The target is ribosomal RNA large subunit methyltransferase E from Alkalilimnicola ehrlichii.

Target sequence: MGRRKRRPGSRRWLDEHHSDHWVQQAQKAGYRSRAAFKLLEIQEKDRLIRPGMTVVDLGAAPGGWCQVAAELVGDRGAVFALDILPMEALPGVHVIQGDFTEEAPLQALLQALEGRPVDLVLSDMAPNLSGVRVVDQPRAMYLAELALDFAGQVLQPGGDFLTKVFHGEGLDDYRRDLQRQFSKVITRKPRASRARSRESYLLARGFGL

Starting minibinder sequence: MSDEEREERLKKQIAYLKIMIKKLFDFLENGNPSPEERAEALKEIKEARRLLKDRQRKLREVRRRM

The two are predicted to dock like this:
Amino acid sequence: MGRRKRRPGSRRWLDEHHSDHWVQQAQKAGYRSRAAFKLLEIQEKDRLIRPGMTVVDLGAAPGGWCQVAAELVGDRGAVFALDILPMEALPGVHVIQGDFTEEAPLQALLQALEGRPVDLVLSDMAPNLSGVRVVDQPRAMYLAELALDFAGQVLQPGGDFLTKVFHGEGLDDYRRDLQRQFSKVITRKPRASRARSRESYLLARGFGL
Amino acid sequence: MSDEEREERLKKQIAYLKIMIKKLFDFLENGNPSPEERAEALKEIKEARRLLKDRQRKLREVRRRM
């Protein structure tokens, strides 16, 4: 085991130590980001991704969730990824760069799908946070609403939707809307989430059942 | 995407932008914002208004085709 580096303030920053652990684990395992461990934890508990599935990943960059999904769906499955940020190509993943709130990237994604039934929509989208809750919360819920609208357009009956949400105004109404469209809605808080984040995930299962 | 689907998506975006603008003005008037909070709220209102105008124009264009 390598010698542990001393850093000024390392003991004062327990949150930074937790974050460094997940980053180091991601690098060791060959994942592009610690976000991969969030999806792996949910996958272990909920068995969300299966071989042969078609999966869409919204907010995909740098691609940690895509790596997990592509491995699990296998050669007979498909992964489609969209993010406003660029991401390095991955085998088995169709990557689209664009702002999901604009029509052209949405159309590009729909065209790439070519009417394929979608089994699972993943959304890890978040706005750039200003630190002002009255600004940030509506931005986050807006993205979550658009992700749900997209999921409703592409999911086959029985399909699933996993989305990042933030605790705050509008979340209860959003959960009720999910409950009207899906058979089951579950809240998940992965261990790999950053300690100071108000984020959680809603897993909506059984679209249109 | 059909023109009906475009219209519906644009209507949802417009409705959400109007609600956001209204909440931000209420915050400025009644929320006792700090100088930083005021600056961020005003910046967001400006952007939301820009987007609102753009989406309303696009909605009119879609409806002409229908």

All structures and effects on binding described here come from computation, not experiment.

## Variant 1

M20->S, K23->Y and R55->K together are expected to make a much weaker binder than the starting design, which is the incumbent until a variant beats it. Originally, M20 rests against target P138, while K23 and R55 form salt bridges with target E169 and E102. The variant cannot be placed reliably, so its contacts are unknown.

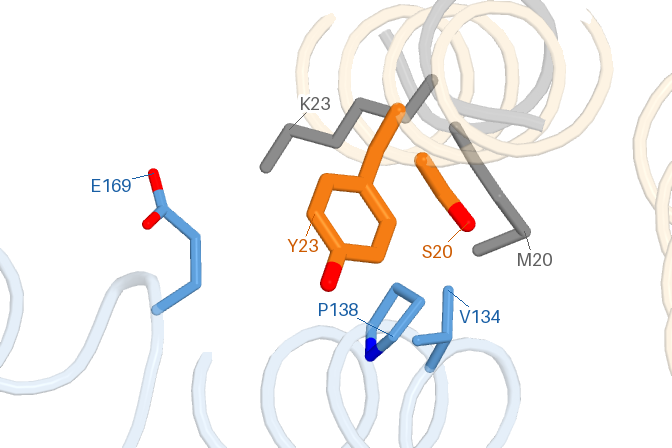
K23->Y and M20->S near target V134, P138 and E169, with old side chains gray, new ones orange and target residues blue. Dashes in these pictures mark polar contacts in a single prediction; only those that persist from model to model count as bonds in the text.

## Variant 2

With Y16->W, K23->R and L24->V, predicted affinity is essentially unchanged, and the incumbent stays. On helix 1, W16 gives up tyrosine's hydrogen bond to the target's P138 backbone but spreads across Y142, E145 and L146. R23 keeps the salt bridge to target E169, while the shorter V24 only grazes target V134. Gains and losses may cancel.

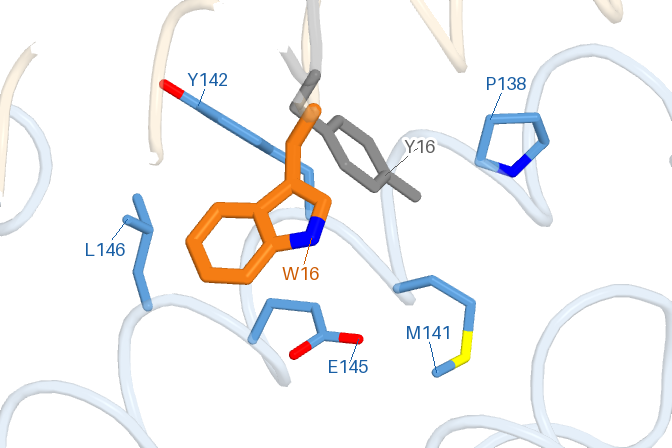
Y16->W beside target P138, Y142, E145 and L146.

## Variant 3

Q13->I, E40->L and R55->K are expected to reduce affinity sharply and are dropped. I13 lies against target Y142 and L146, but its hydrocarbon side chain cannot reproduce glutamine's hydrogen bond to the T101 backbone. L40 loses contact with target V132, and K55 loses the salt bridge to target E102. Any of these losses could contribute.

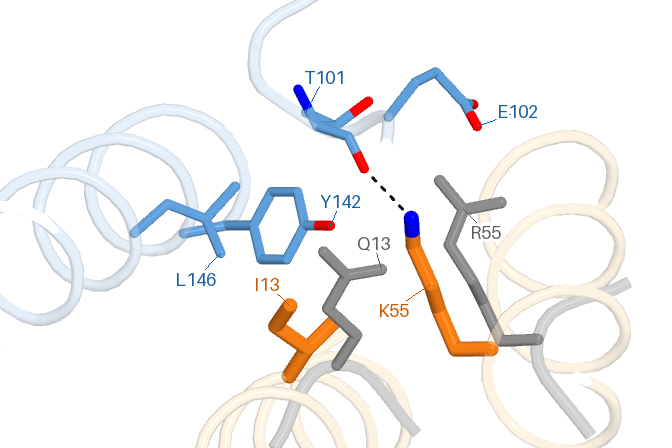
Q13->I and R55->K near target T101, E102, Y142 and L146.

## Variant 4

Predicted affinity is lower with K12->Q, Y16->F and E40->M, so the incumbent stands. Neutral Q12 loses the salt bridge to target D149, and F16 lacks the hydroxyl that bonds to the target's P138 backbone. M40 retains glutamate's contacts, making the lost polar interactions the likelier cause.

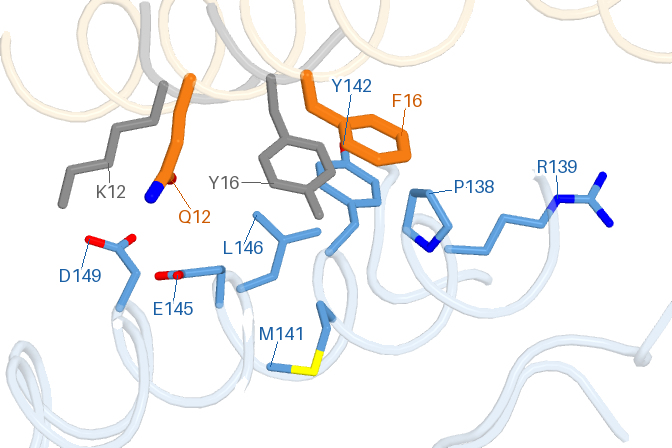
Y16->F and K12->Q near target P138, Y142 and D149.

## Variant 5

Combining R9->W, Q13->I and E37->F is expected to give a far weaker binder, which is set aside. In the incumbent, R9 and Q13 hydrogen-bond to the target backbone at F100 and T101, and E37 touches target V132. All the replacements are hydrophobic, but the modelled complex is too uncertain to show which matters.

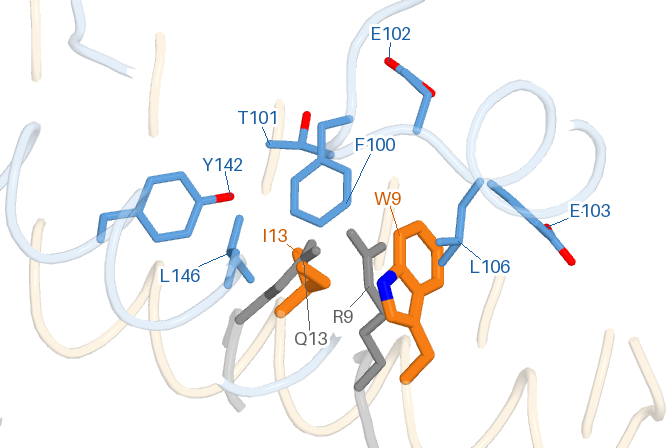
R9->W and Q13->I near target F100, T101, L106 and Y142.

## Variant 6

For R6->H and E37->G, predicted affinity is much lower, and neither is kept. Histidine is shorter and mostly neutral, a poor substitute in R6's salt bridge with target E103. Glycine removes the side chain that meets target V132 and may destabilize helix 2. No dependable binding arrangement emerges to test either idea.

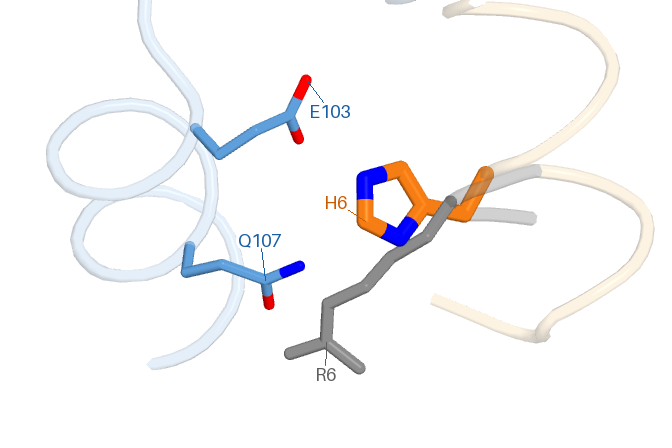
R6->H near target E103 and Q107.

## Variant 7

K23->H with R55->Y is expected to reduce affinity greatly, leaving the incumbent in place. Both remove positive charges that pair with target loop glutamates, E169 and E102 respectively. Losing those pairs is a plausible cause, though the variant's position on the target is unresolved.

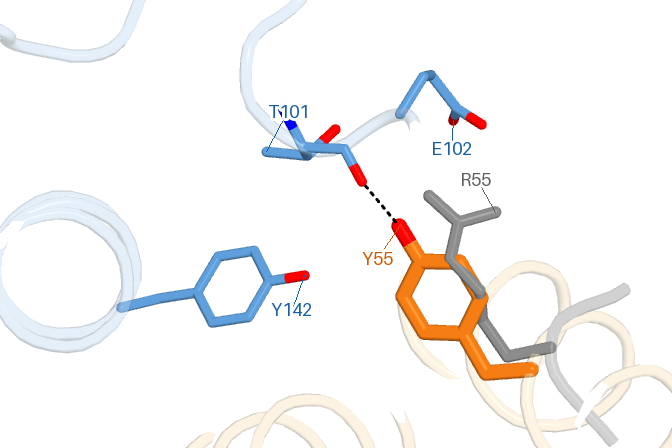
R55->Y near target T101, E102 and Y142.

## Variant 8

The variant carrying Y16->F, K23->E and E40->R is expected to be a weaker binder and is discarded. F16 again forfeits the hydrogen bond to target P138. Reversing the charge at binder position 23 ends the salt bridge to target E169, and R40 only skims the target's S130 to V132 stretch.

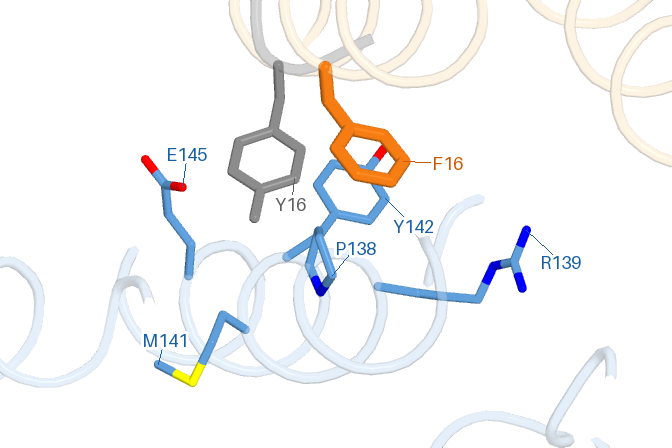
Y16->F beside target P138, R139 and Y142.

## Variant 9

E44->V leaves predicted affinity about level and is not adopted. On helix 2, valine trades the salt bridge with target R139 for nonpolar contact with that residue, while still touching V135. Elsewhere, binder R9 gains a salt bridge to target D149 as M1 and R6 lose contacts. The charge at position 44 appears dispensable here.

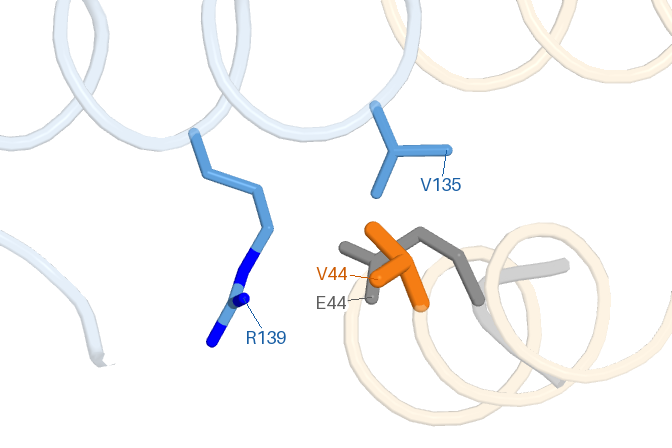
E44->V beside target V135 and R139.

## Variant 10

E36->R and A41->V are expected to enhance affinity, and this variant becomes the incumbent. E36 had no stable partner, whereas the longer arginine hydrogen-bonds to the target's S130 backbone. V41 lightly brushes target V132 and V134 as well as V135, and binder Q13 gains a hydrogen bond to target Y142. Either mutation could supply the benefit.

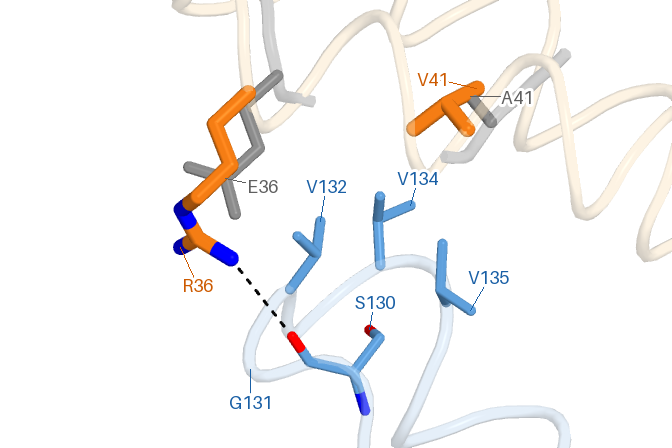
E36->R and A41->V near target S130, V132, V134 and V135.

## Variant 11

Y16->R gives lower predicted affinity and is not retained. Arginine forms a salt bridge with target E145 and still meets Y142, but loses both the packing and the hydrogen bond at P138. The new charge pair apparently cannot replace what the aromatic side chain provides.

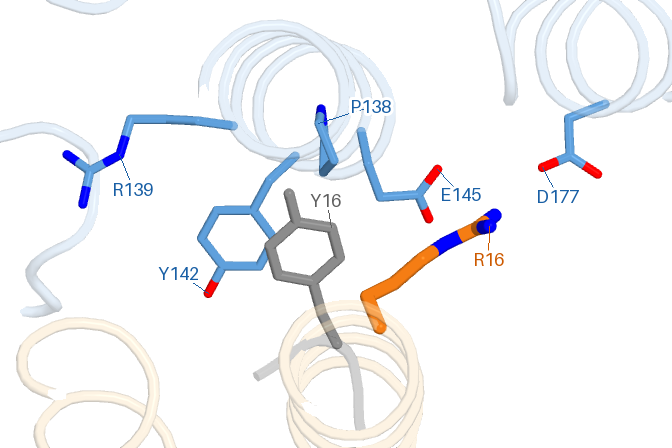
Y16->R near target P138, Y142 and E145.

## Variant 12

With L51->W, predicted affinity is higher, making this the new incumbent. Leucine on helix 2 made no lasting target contact. Tryptophan's large indole reaches target T101, R139 and Y142 and hydrogen-bonds to T101, probably filling unused space.

The binder also shifts. Its M1 leaves target L106, Q107 and L110 for G152, and its K12 pairs with target D177, although near the like-charged R180.

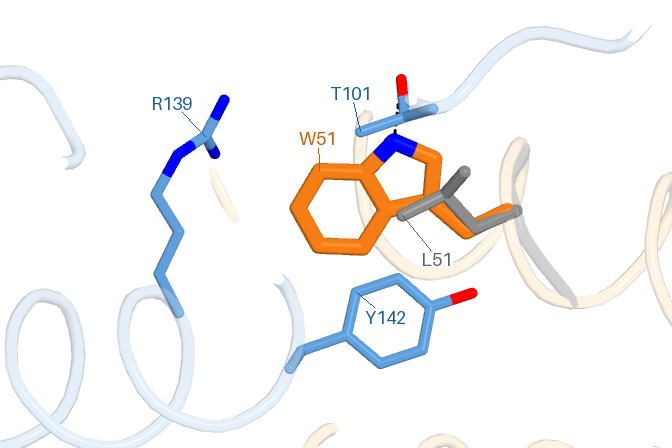
L51->W beside target T101, R139 and Y142, with the old binder laid onto the new pose.

## Variant 13

A48->F is expected to produce a weaker binder, so alanine stays. The ring adds contacts with target P138 and R139 where alanine had none, but binder R50 loses its salt bridge to target D99 and hydrogen bond to T101. Extra bulk here may disturb the seating of helix 2.

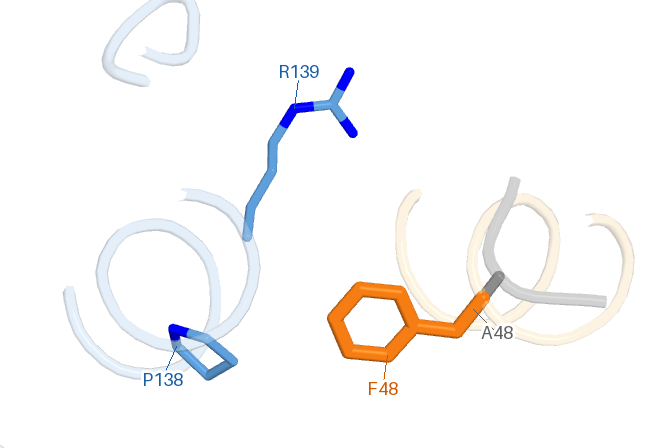
A48->F beside target P138 and R139.

## Variant 14

Y16->F, P35->D and A48->F bring a much lower predicted affinity, and none is carried forward. F48 again meets target P138 and R139, and binder R50 loses the same bonds. F16 gives up the hydrogen bond to target P138, while position 35 stays off the interface. These losses may compound, outweighing a new salt bridge from binder E47 to target R139.

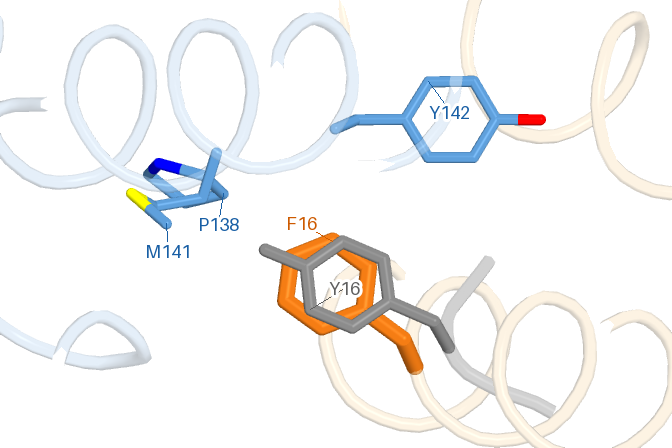
Y16->F beside target P138, M141 and Y142.

## Variant 15

K23->R alone is expected to reduce affinity substantially, and the incumbent is unchanged. Both side chains form a salt bridge with target E169, so the contacts do not explain the drop.

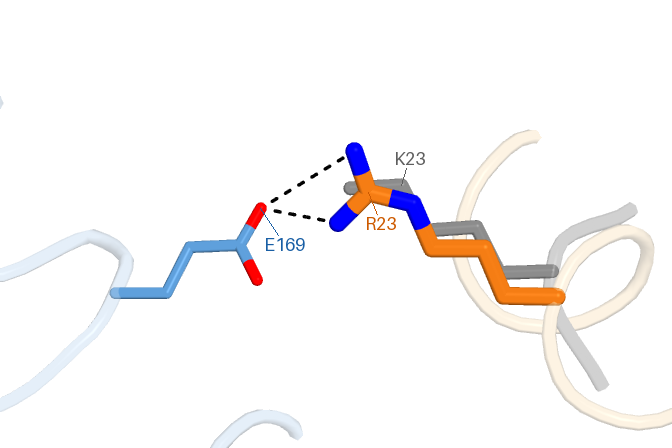
K23->R beside target E169.

## Variant 16

Predicted affinity is far lower after L17->S, which is not kept. Leucine on helix 1 rests against target Y142, a contact that small, polar serine cannot maintain. The binder shifts, with R6 returning to target E103 and K12 leaving target D177. L17 probably helps hold the incumbent's orientation.

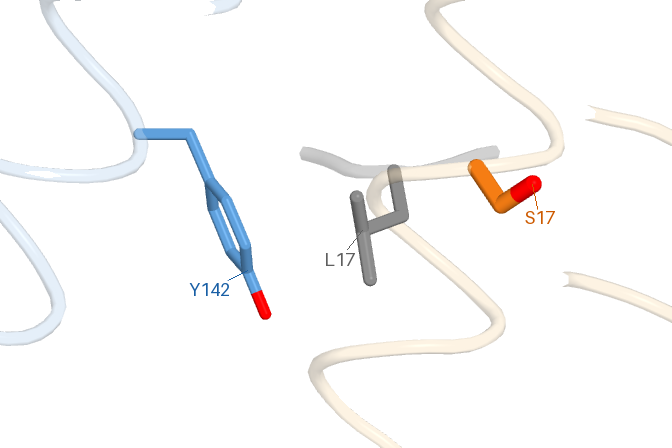
L17->S near target Y142.

## Variant 17

R36->N and W51->Y are expected to yield a weaker binder, so the incumbent holds. The shorter N36 loses the hydrogen bond to the target's S130 backbone, and Y51 keeps none of tryptophan's contacts. The binder moves, returning its M1 to target L106, Q107 and L110. An aromatic ring alone seems insufficient at position 51, though the mutations are not separated.

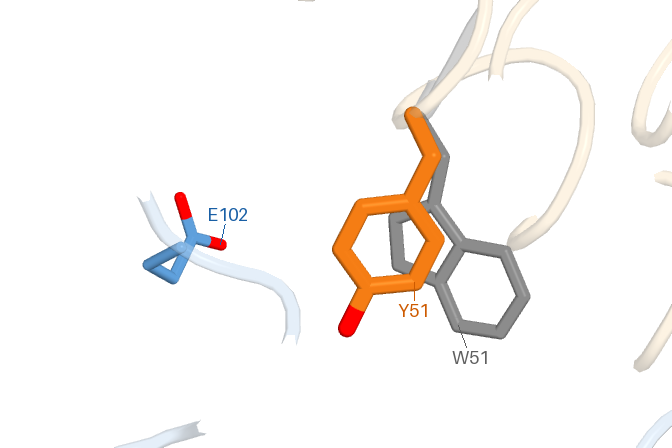
W51->Y and target E102, with the old binder laid onto the new pose.

## Variant 18

K23->R, E40->I and D54->M are expected to enhance affinity, and the variant takes over as incumbent. I40 keeps contact with target S130 and V132 and adds V135, suiting this valine-rich patch. M54 lies against target E102, replacing an aspartate that could repel it. R23 retains the salt bridge to target E169, while binder R50 and R55 lose some polar contacts. Since K23->R alone fared badly, the gain probably involves I40, M54 or the combination.

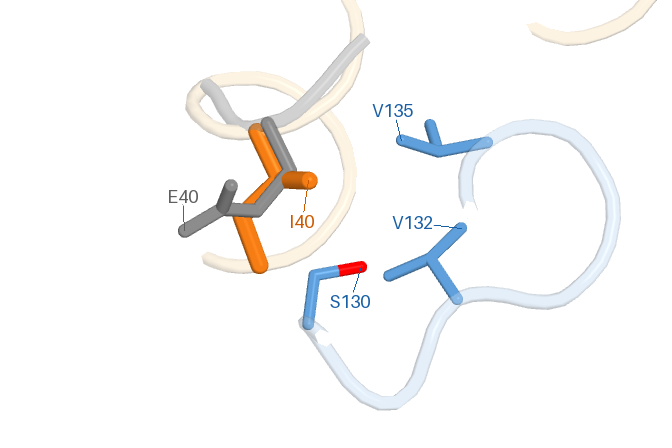
E40->I beside target S130, V132 and V135.

## What the target wants

Variant 18 is the best design overall, carrying K23->R, E36->R, E40->I, A41->V, L51->W and D54->M. Its interface is modelled with confidence, and its predicted affinity is much higher than the starting design's.

Final sequence: MSDEEREERLKKQIAYLKIMIKRLFDFLENGNPSPRERAIVLKEIKEARRWLKMRQRKLREVRRRM

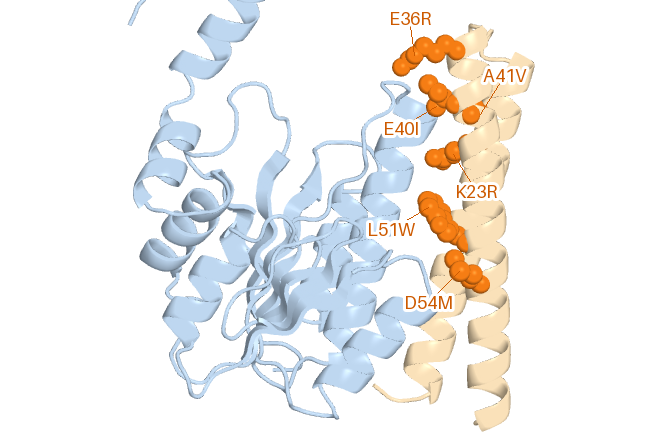
The whole final complex, with the target pale blue, the binder pale orange and side chains that differ from the start as orange spheres.

The predictions favor a core of large side chains around target P138, R139 and Y142. Single mutations support tryptophan at binder position 51, leucine at 17 and tyrosine at 16, where tryptophan may also be tolerated. Binder M20 adds contact with target P138, and L24, F27 and I40 offer nonpolar surface to the target's valine patch at 132, 134 and 135.

Around this core, the favored design has positive residues facing target acids: R9 with E145 and D177, K12 with D177, R23 with E169, R50 with E102 and K58 with E103. Binder Q13 hydrogen-bonds to target E145 and D149, and R36 to the target's S130 backbone. These roles rest on modelled contacts and mostly on combined mutations, so they are less certain. Binder position 44 accepts glutamate or valine in the background tested.

The predictions disfavor a small polar residue at binder position 17, phenylalanine at 48 and arginine at 16. Variants that remove the positive charge at 23, or put phenylalanine at 16 or isoleucine at 13, also fare poorly, though always alongside other mutations. Even the conservative K23->R needs checking in each new background.